# Swapping residues in a nanobody against Rhizopus EFG1

The target was the rRNA-processing protein EFG1 from Rhizopus, possibly just one domain of it. The site was a helical surface of charged and polar side chains interspersed with aliphatic ones.

Target sequence: MAFVNQQQQQQQRQGGFKRKRNNNAEVPESSSKIKKRIRDINRTLNKKNKDTLSAQAIIELKRKLRTLQYELGERVIDDKEQKMATKYHAVKHFERKKTERKINQIEKQLKEENDSEKKRELQVKLEEFKLNMLYIRNYPKTVPYVSLYPKDNENDEKSVARKQRILQEIKTALEKGDKSLREFTKSYRDKYREKLIKQGIIIIEPLAEDEEQQQQQEEGKEDEDDFFEK

Starting nanobody: QVQLVESGGGLVQAGGSLRLSCAASGSPLSLYSTGWYRQAPGKQRELVAAITVFGRPIYADSVKGRFTLSRDNAKNTVYLQMNSLKPEDTAVYYCNVLLFGSYWGQGTQVTVSS

Folding the sequences together gives this model.
């Protein structure tokens, strides 16, 4: 059986879910442990006896440093996404179940309904709940969730605007196809990464192969500050 | 919430045309399914035409081929173009959002004389 390559982290498997077969990087380490390894390499590169290291050894240490810096950035973003998932798990679960139940109920009623007017009303309701399901399933993982079915009728204008914007973005991506919807989800992670780099929270030395990601972040940067405001 | 205002009603002879407008504020109409309803004297309010959140129009059988629904997202307005009007189309016409509806407004009167 062919192994799944860890280089496919964007399209095949997120993070290290199926990469436990790699001995040296088999398990993604915590951000704390990655930070310790970075400090150790920096200490080695800054010692007075650097002359005991070959030029090749220095190059290899610098390459490892860049790899660890990239991995640290990914763990920081993963930690943010997990924090948001934990915080909003219950409300998203309830809203998904509610929306799913409504869809199933309407689909069953459509099969049994003979009145043309009632069928038309049911068809309209079905499409709205299907959009609601797409919102719940595709809501950006780095952004605080805004409830579709608020209990207490709270209407924070900033949250309502965020909900409307994300709904419109999902609708637009859906019209362009499934690939565009996956790209929509990734774009919010990329925007958050660029925000952290800009703030100095993540330090990743740019490499030629990474300039394409930087260009994509520049194109979508203008709205991201509203979404990531604490 | 979304607020809706109907307009464009009037008196017209059978066979004539009218265009009704439903202007919205407070929220983009593209995020809702929007429908036109009508209520004739002594009858229940009925759905005449709706445009779904995905942009698919739906018509009552009594108006198919005569009425056309459209949406202008830039103006945040839904239109009902009514052609080949019949005296049976006489009613107060209302617009509303279907799943998360607002209060019913005053509506706009359409009167079709023979």
């Amino acid at each position: 059986m062919a192994f799944v390559n860890q280089q496919q982290q964007q399209q095949q498997r997120q993070g290290g879910f199926k990469r436990k077969r790699n001995n040296n990087a088999e398990v993604p380490e915590s951000s704390s442990k990655i930070k310790k390894r970075i400090r150790d390499i920096n200490r080695t590169l800054n010692k007075k006896n650097k002359d005991t290291l070959s030029a090749q050894a220095i190059i290899e240490l610098k390459r490892k440093l860049r790899t660890l810096q990239y991995e640290l950035g990914e763990r920081v973003i993963d930690d943010k996404e997990q924090k948001m998932a934990t915080k909003y798990h219950a409300v998203k679960h309830f809203e998904r179940k509610k929306t799913e139940r409504k869809i199933n109920q309407i689909e069953k009623q459509l099969k049994e309904e003979n009145d043309s007017e009632k069928k038309r009303e049911l068809q309209v309701k079905l499409e709205e709940f299907k959009l609601n399901m797409l919102y719940i399933r595709n809501y950006p993982k780095t952004v605080p969730y805004v409830s579709l079915y608020p209990k207490d009728n709270e209407n924070d204008e900033k949250s309502v605007a965020r909900k409307q914007r994300i709904l419109q973005e999902i609708k637009t991506a859906l019209e362009k196809g499934d690939k565009s919807l996956r790209e929509f989800t990734k774009s919010y992670r990329d925007k958050y990464r660029e925000k952290l780099i800009k703030q100095g929270i993540i330090i990743i030395e740019p490499l030629a192969e990474d300039e394409e990601q930087q260009q994509q972040q520049e194109e979508g940067k203008e709205d991201e500050d509203d979404f990531f405001e604490k | 919430q979304v607020q809706l205002v109907e307009s464009g009603g009037g008196l017209v002879q059978a066979g004539g045309s009218l265009r009704l407008s439903c202007a919205a504020s407070g929220s983009p109409l593209s995020l809702y399914s929007t429908g036109w309803y009508r209520q004739a004297p002594g009858k229940q309010r009925e759905l005449v035409a709706a445009i779904t959140v995905f942009g698919r129009p739906i018509y009552a059988d009594s108006v198919k081929g005569r009425f056309t629904l459209s949406r202008d997202n830039a103006k945040n307005t839904v239109y009902l173009q009514m052609n080949s009007l019949k005296p049976e189309d006489t009613a107060v016409y209302y617009c509303n959002v279907l799943l998360f509806g607002s209060y019913w407004g005053q509506g706009t009167q359409v009167t079709v004389s023979s």

All structures and binding effects here were computed, not measured. Numbering runs sequentially along each chain and follows no antibody scheme. Each mutant was built on and compared with the best design so far, called the working design.

## S27N+R56N

Given S27N+R56N, the binder was predicted to bind worse. Ser27 in CDR1 had hydrogen-bonded to target Gln164, and Arg56 in CDR2 had formed a salt bridge with target Glu127. Losing that charge pair may have hurt, but the mutant could not be placed reliably.

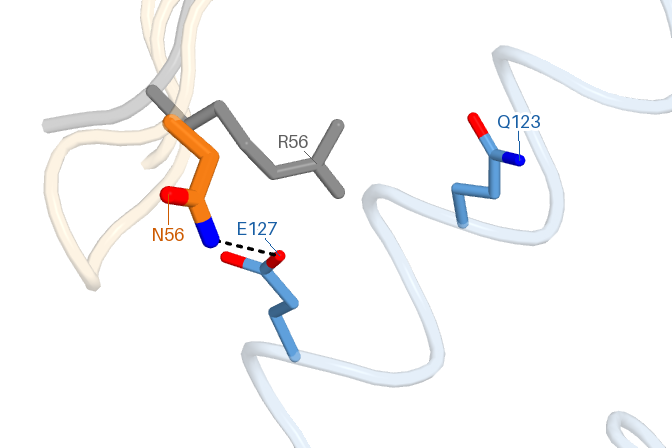
R56N near target Gln123 and Glu127, with the old side chain gray, the new one orange and target residues blue. Throughout, dashed lines are the polar contacts of just the one model drawn; only those that persist from model to model count as bonds in the text.

## S33H+L99N

In the S33H+L99N mutant, predicted recognition was poorer. Ser33 in CDR1 had hydrogen-bonded to target Glu128, while Leu99 in CDR3 lay against target Glu128 and Phe129. No dependable pose emerged, so crowding by histidine and loss of nonpolar contact were only possibilities.

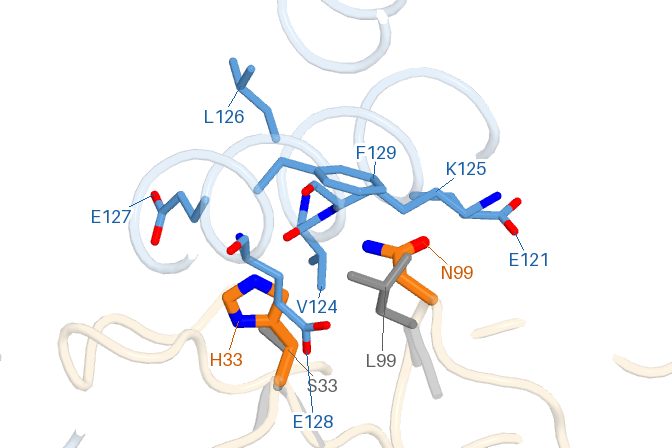
S33H+L99N laid onto the earlier pose, near target Val124, Glu128 and Phe129.

## T52D+I58W

With T52D+I58W, computed binding suffered. In CDR2, Thr52 had touched target Val124 and hydrogen-bonded to Glu127, and Ile58 had rested on target Arg120. Aspartate might have repelled Glu127, or tryptophan been too bulky, but the pose was uncertain.

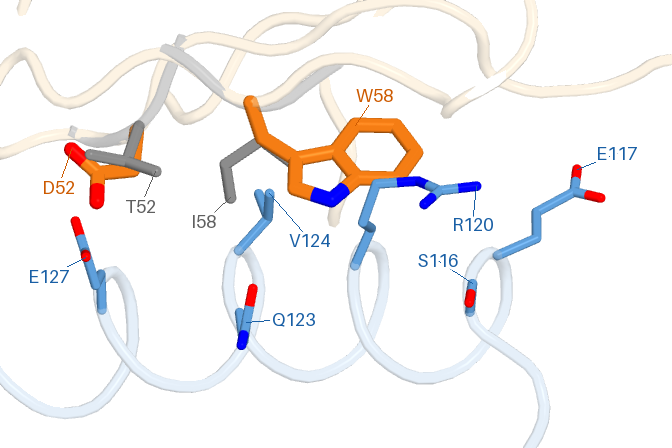
T52D+I58W laid onto the earlier pose, near target Arg120, Val124 and Glu127.

## V53K+L98Y

The V53K+L98Y mutant's modelled affinity was lower. Val53 in CDR2 had nestled among target Glu127, Glu128 and Leu131, and Leu98 in CDR3 had touched target Val124. Lysine may have fitted that niche poorly despite the nearby acids, though there was no trustworthy pose to check.

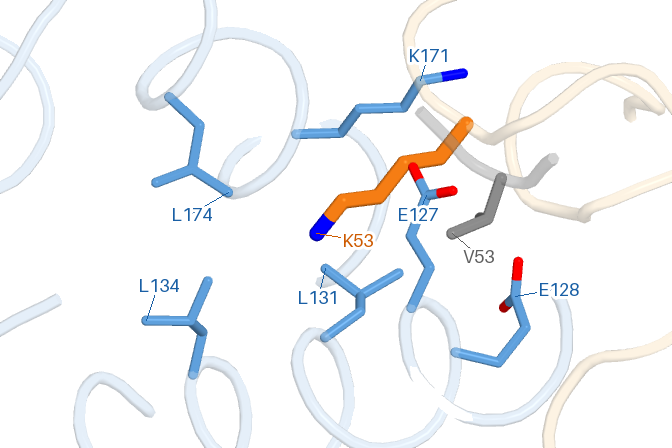
V53K among target Glu127, Glu128, Leu131 and Lys171.

## I58L

When the binder took on I58L, its predicted engagement was greatly enhanced, and this became the working design. Leucine lay against target Arg120 just as isoleucine had. A close approach of like charges, binder Glu46 and target Glu117, disappeared, but the contacts hardly explained so large a gain.

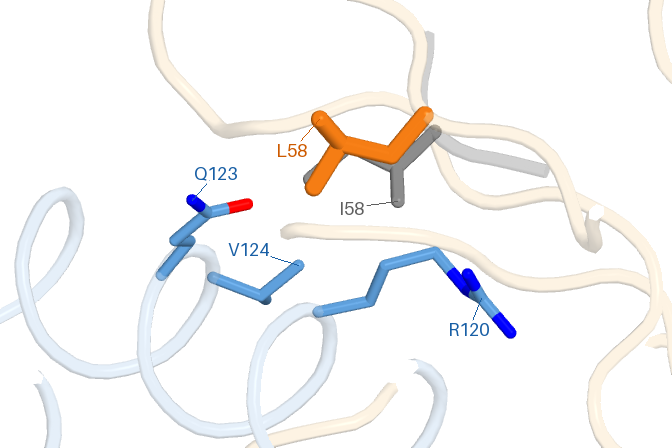
I58L beside target Arg120, Gln123 and Val124.

## S30I+F54L

Given S30I+F54L, the binder was expected to bind far worse. In CDR1, Ile30 kept the backbone hydrogen bond to target Lys171 but replaced serine's bond to Gln168 with packing. In CDR2, Phe54 had spanned target Glu127, Lys130, Leu131, Leu134 and Leu174, whereas leucine reached only Glu127 and Leu131. An underfilled hydrophobic patch was a plausible cause, although neither swap was tested alone.

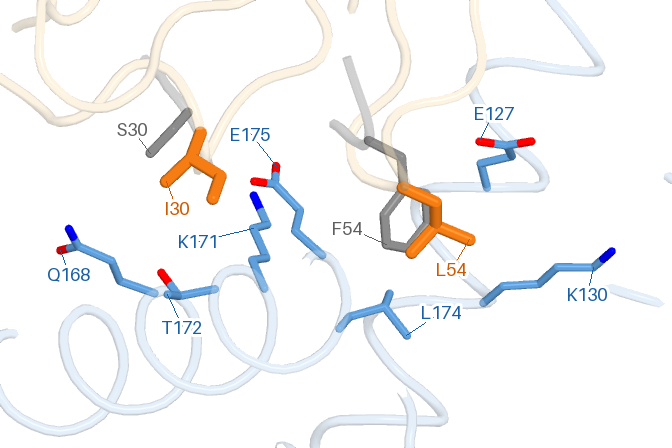
S30I+F54L near target Glu127, Lys130, Gln168, Lys171 and Leu174.

## G55D+F100N

In the G55D+F100N mutant, predicted recognition improved, and both swaps were kept. Gly55 in CDR2 had had no stable partner, while aspartate formed a salt bridge with target Lys171, albeit near the like-charged Glu175. CDR3 position 100 made no lasting contact in either model. The bridge was the likelier explanation, but its share was not isolated.

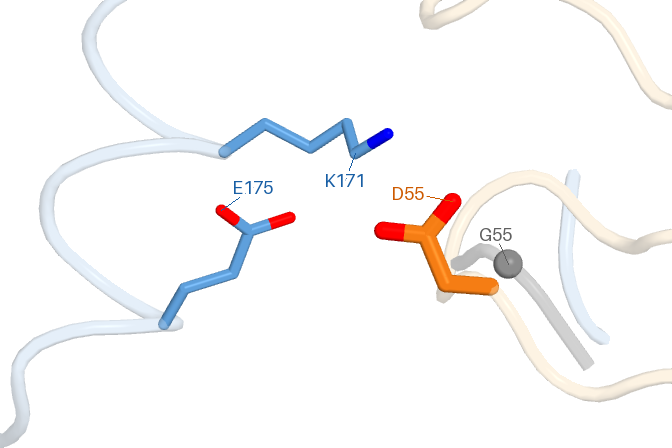
G55D beside target Lys171 and Glu175.

## L31V+L98N

The L31V+L98N mutant's computed affinity was higher, and it became the working design. In CDR1, Val31 kept leucine's contacts with target Leu167 and Gln168 but not Gln164. Asn98 gave up leucine's packing on target Val124 and only grazed Lys125 and Glu128. These changes did not explain the gain. The framework may have contributed, since its Leu47 now touched target Glu121 and its Asp61 hydrogen-bonded to target Ser116.

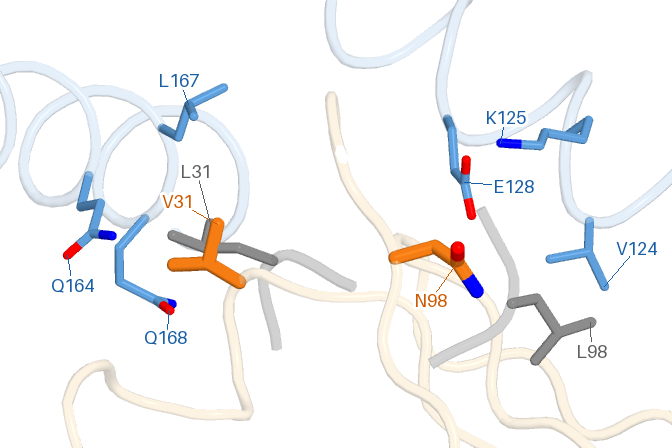
L31V+L98N near target Val124, Lys125, Glu128, Leu167 and Gln168.

## Y32S+F54Y

With Y32S+F54Y, predicted binding suffered badly. Ser32 in CDR1 lost tyrosine's hydrogen bond to target Gln164. Tyr54 bonded to the backbone of target Leu131 but no longer touched Lys130 or Leu134. The added hydroxyl may have drawn the ring out of its seat.

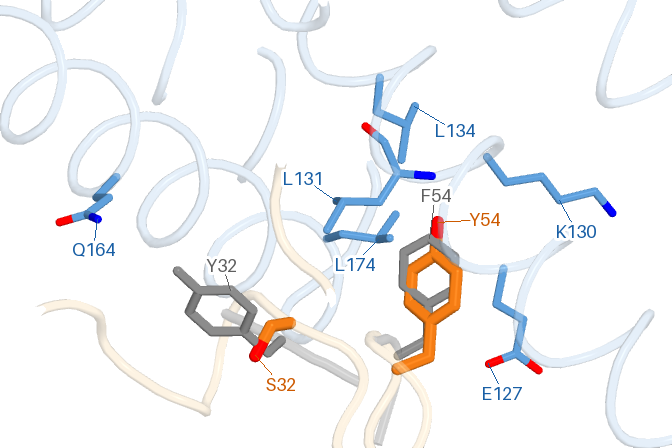
Y32S+F54Y near target Lys130, Leu131, Leu134 and Gln164.

## S30Y+V31Q

When the binder took on S30Y+V31Q, its modelled engagement was impaired. Tyr30 leaned on target Gln168 without serine's hydrogen bond, and Gln31 touched target Gln164 and Leu167 instead of Leu167 and Gln168. Binder Ser27 also lost its bond to Gln164. Both replacements of Ser30 had thus removed the same bond, suggesting that it mattered.

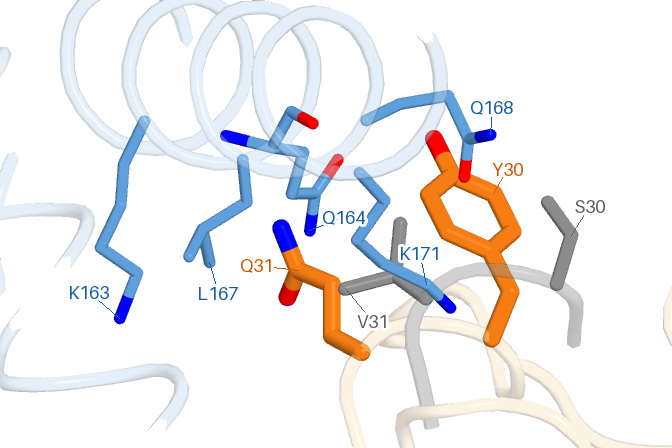
S30Y+V31Q beside target Gln164, Leu167, Gln168 and Lys171.

## F54I+L99P

Given F54I+L99P, the binder was predicted to bind far worse. Ile54 touched only target Glu127, abandoning the leucine patch. Pro99 lost the contacts that Leu99 had by then made with target Glu128 and Leu167. Either loss could have been responsible, and proline may also have constrained CDR3.

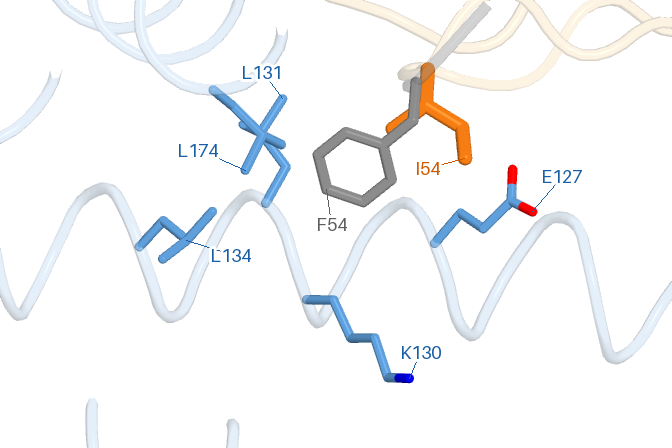
F54I near target Glu127, Leu131, Leu134 and Leu174.

## G101P

In the G101P mutant, predicted recognition about equalled that of the working design, and the swap was not kept. Neither residue at this CDR3 position held on to the target, and contacts gained and lost elsewhere apparently balanced out.

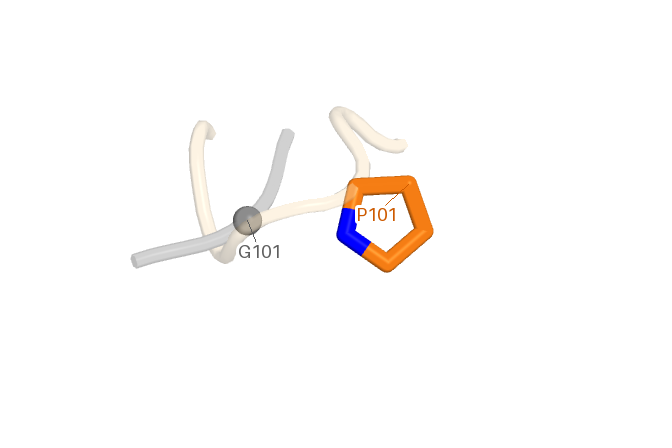
G101P, with no target residue close enough to draw.

## F54H

With F54H, computed binding suffered severely. Without a reliable pose, histidine's contacts were unknown. As a lone swap, however, this tied the loss to position 54, and suggested that a smaller, more polar ring could not replace phenylalanine against the target's leucines.

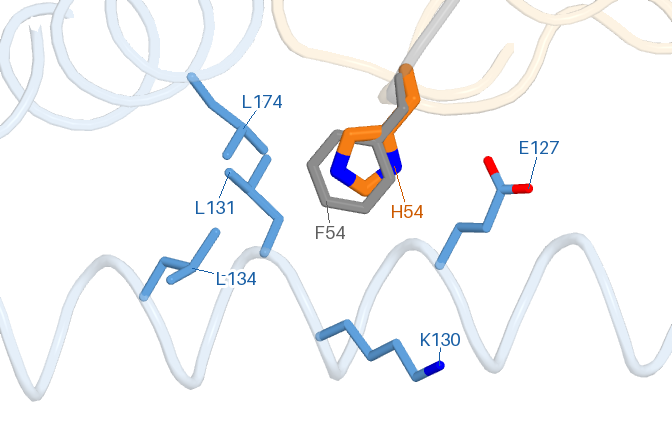
F54H near target Lys130, Leu131, Leu134 and Leu174.

## Y32N+T34V

The Y32N+T34V mutant's predicted affinity was higher, and both CDR1 swaps were carried forward. Asn32 lost tyrosine's bond to target Gln164, and position 34 had no persistent contact before or after, so the benefit was presumably indirect. Binder Pro28 now touched target Gln164, binder Tyr37 hydrogen-bonded to target Glu121, and binder Leu47 shifted its packing to target Glu117, while bonds to target Arg120 and Ser116 were lost. That Tyr32 could be spared cast suspicion on F54Y in the earlier pair.

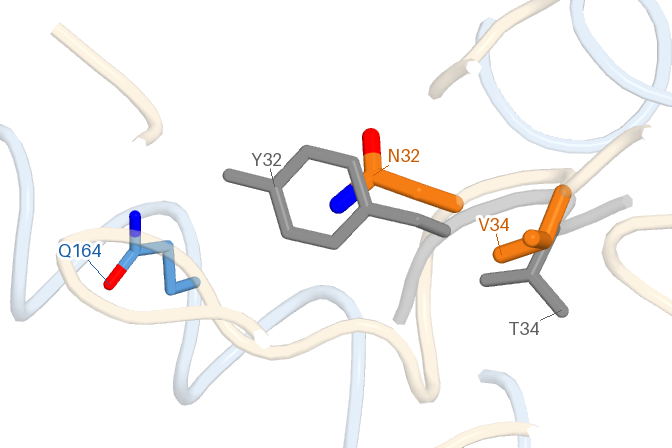
Y32N+T34V near target Gln164.

## G26R+S33D

When the binder took on G26R+S33D, its predicted engagement was greatly impaired. Gly26 in CDR1 had only brushed target Gln164, and arginine found no steady partner. Asp33 touched target Val124 but put a negative charge beside Glu128, where serine had made a hydrogen bond. The pose shifted and binder Tyr37 lost its bond to target Glu121, plausibly as a result of that repulsion.

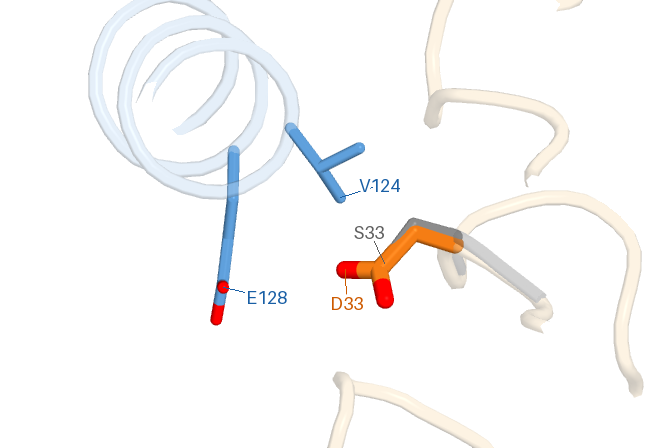
S33D beside target Val124 and Glu128.

## The final design and what the target wanted

The best design carried L31V+Y32N+T34V+G55D+I58L+L98N+F100N. It was predicted to bind far better than the start, with a confidently modelled interface.

Final sequence: QVQLVESGGGLVQAGGSLRLSCAASGSPLSVNSVGWYRQAPGKQRELVAAITVFDRPLYADSVKGRFTLSRDNAKNTVYLQMNSLKPEDTAVYYCNVNLNGSYWGQGTQVTVSS

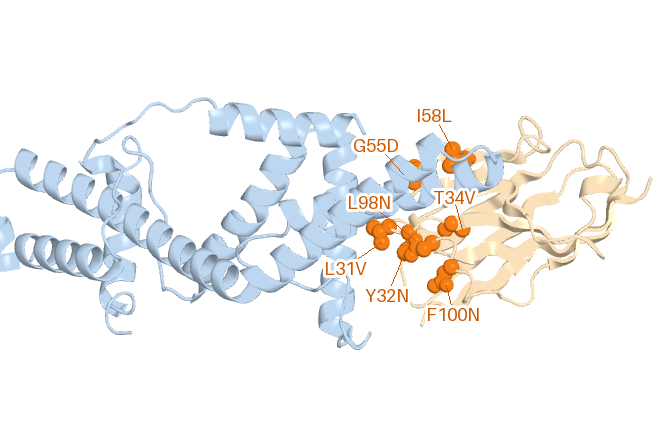
The final complex, with the target pale blue, the binder pale orange and the changed side chains as orange spheres.

The predictions favored a hydrophobic CDR2 anchor, with Phe54 against target Leu131, Leu134 and Leu174 and Val53 alongside. Around it they favored small hydroxyl side chains, with Ser30, Ser33 and Thr52 bonding to target Gln168, Glu128 and Glu127 respectively. Complementary charges completed the rim, Asp55 facing target Lys171 and Arg56 facing target Glu127. Leucine was preferred at binder position 58, beside target Arg120, and the better designs kept aliphatic residues at positions 31 and 99.

The predictions disfavored every tested replacement of Phe54, along with mutants that set acids against target Glu127 or Glu128 or enlarged binder positions 30, 33 or 53. Of these preferences, only those at positions 54 and 58 were backed by lone swaps, and the rest were inferred from pairs.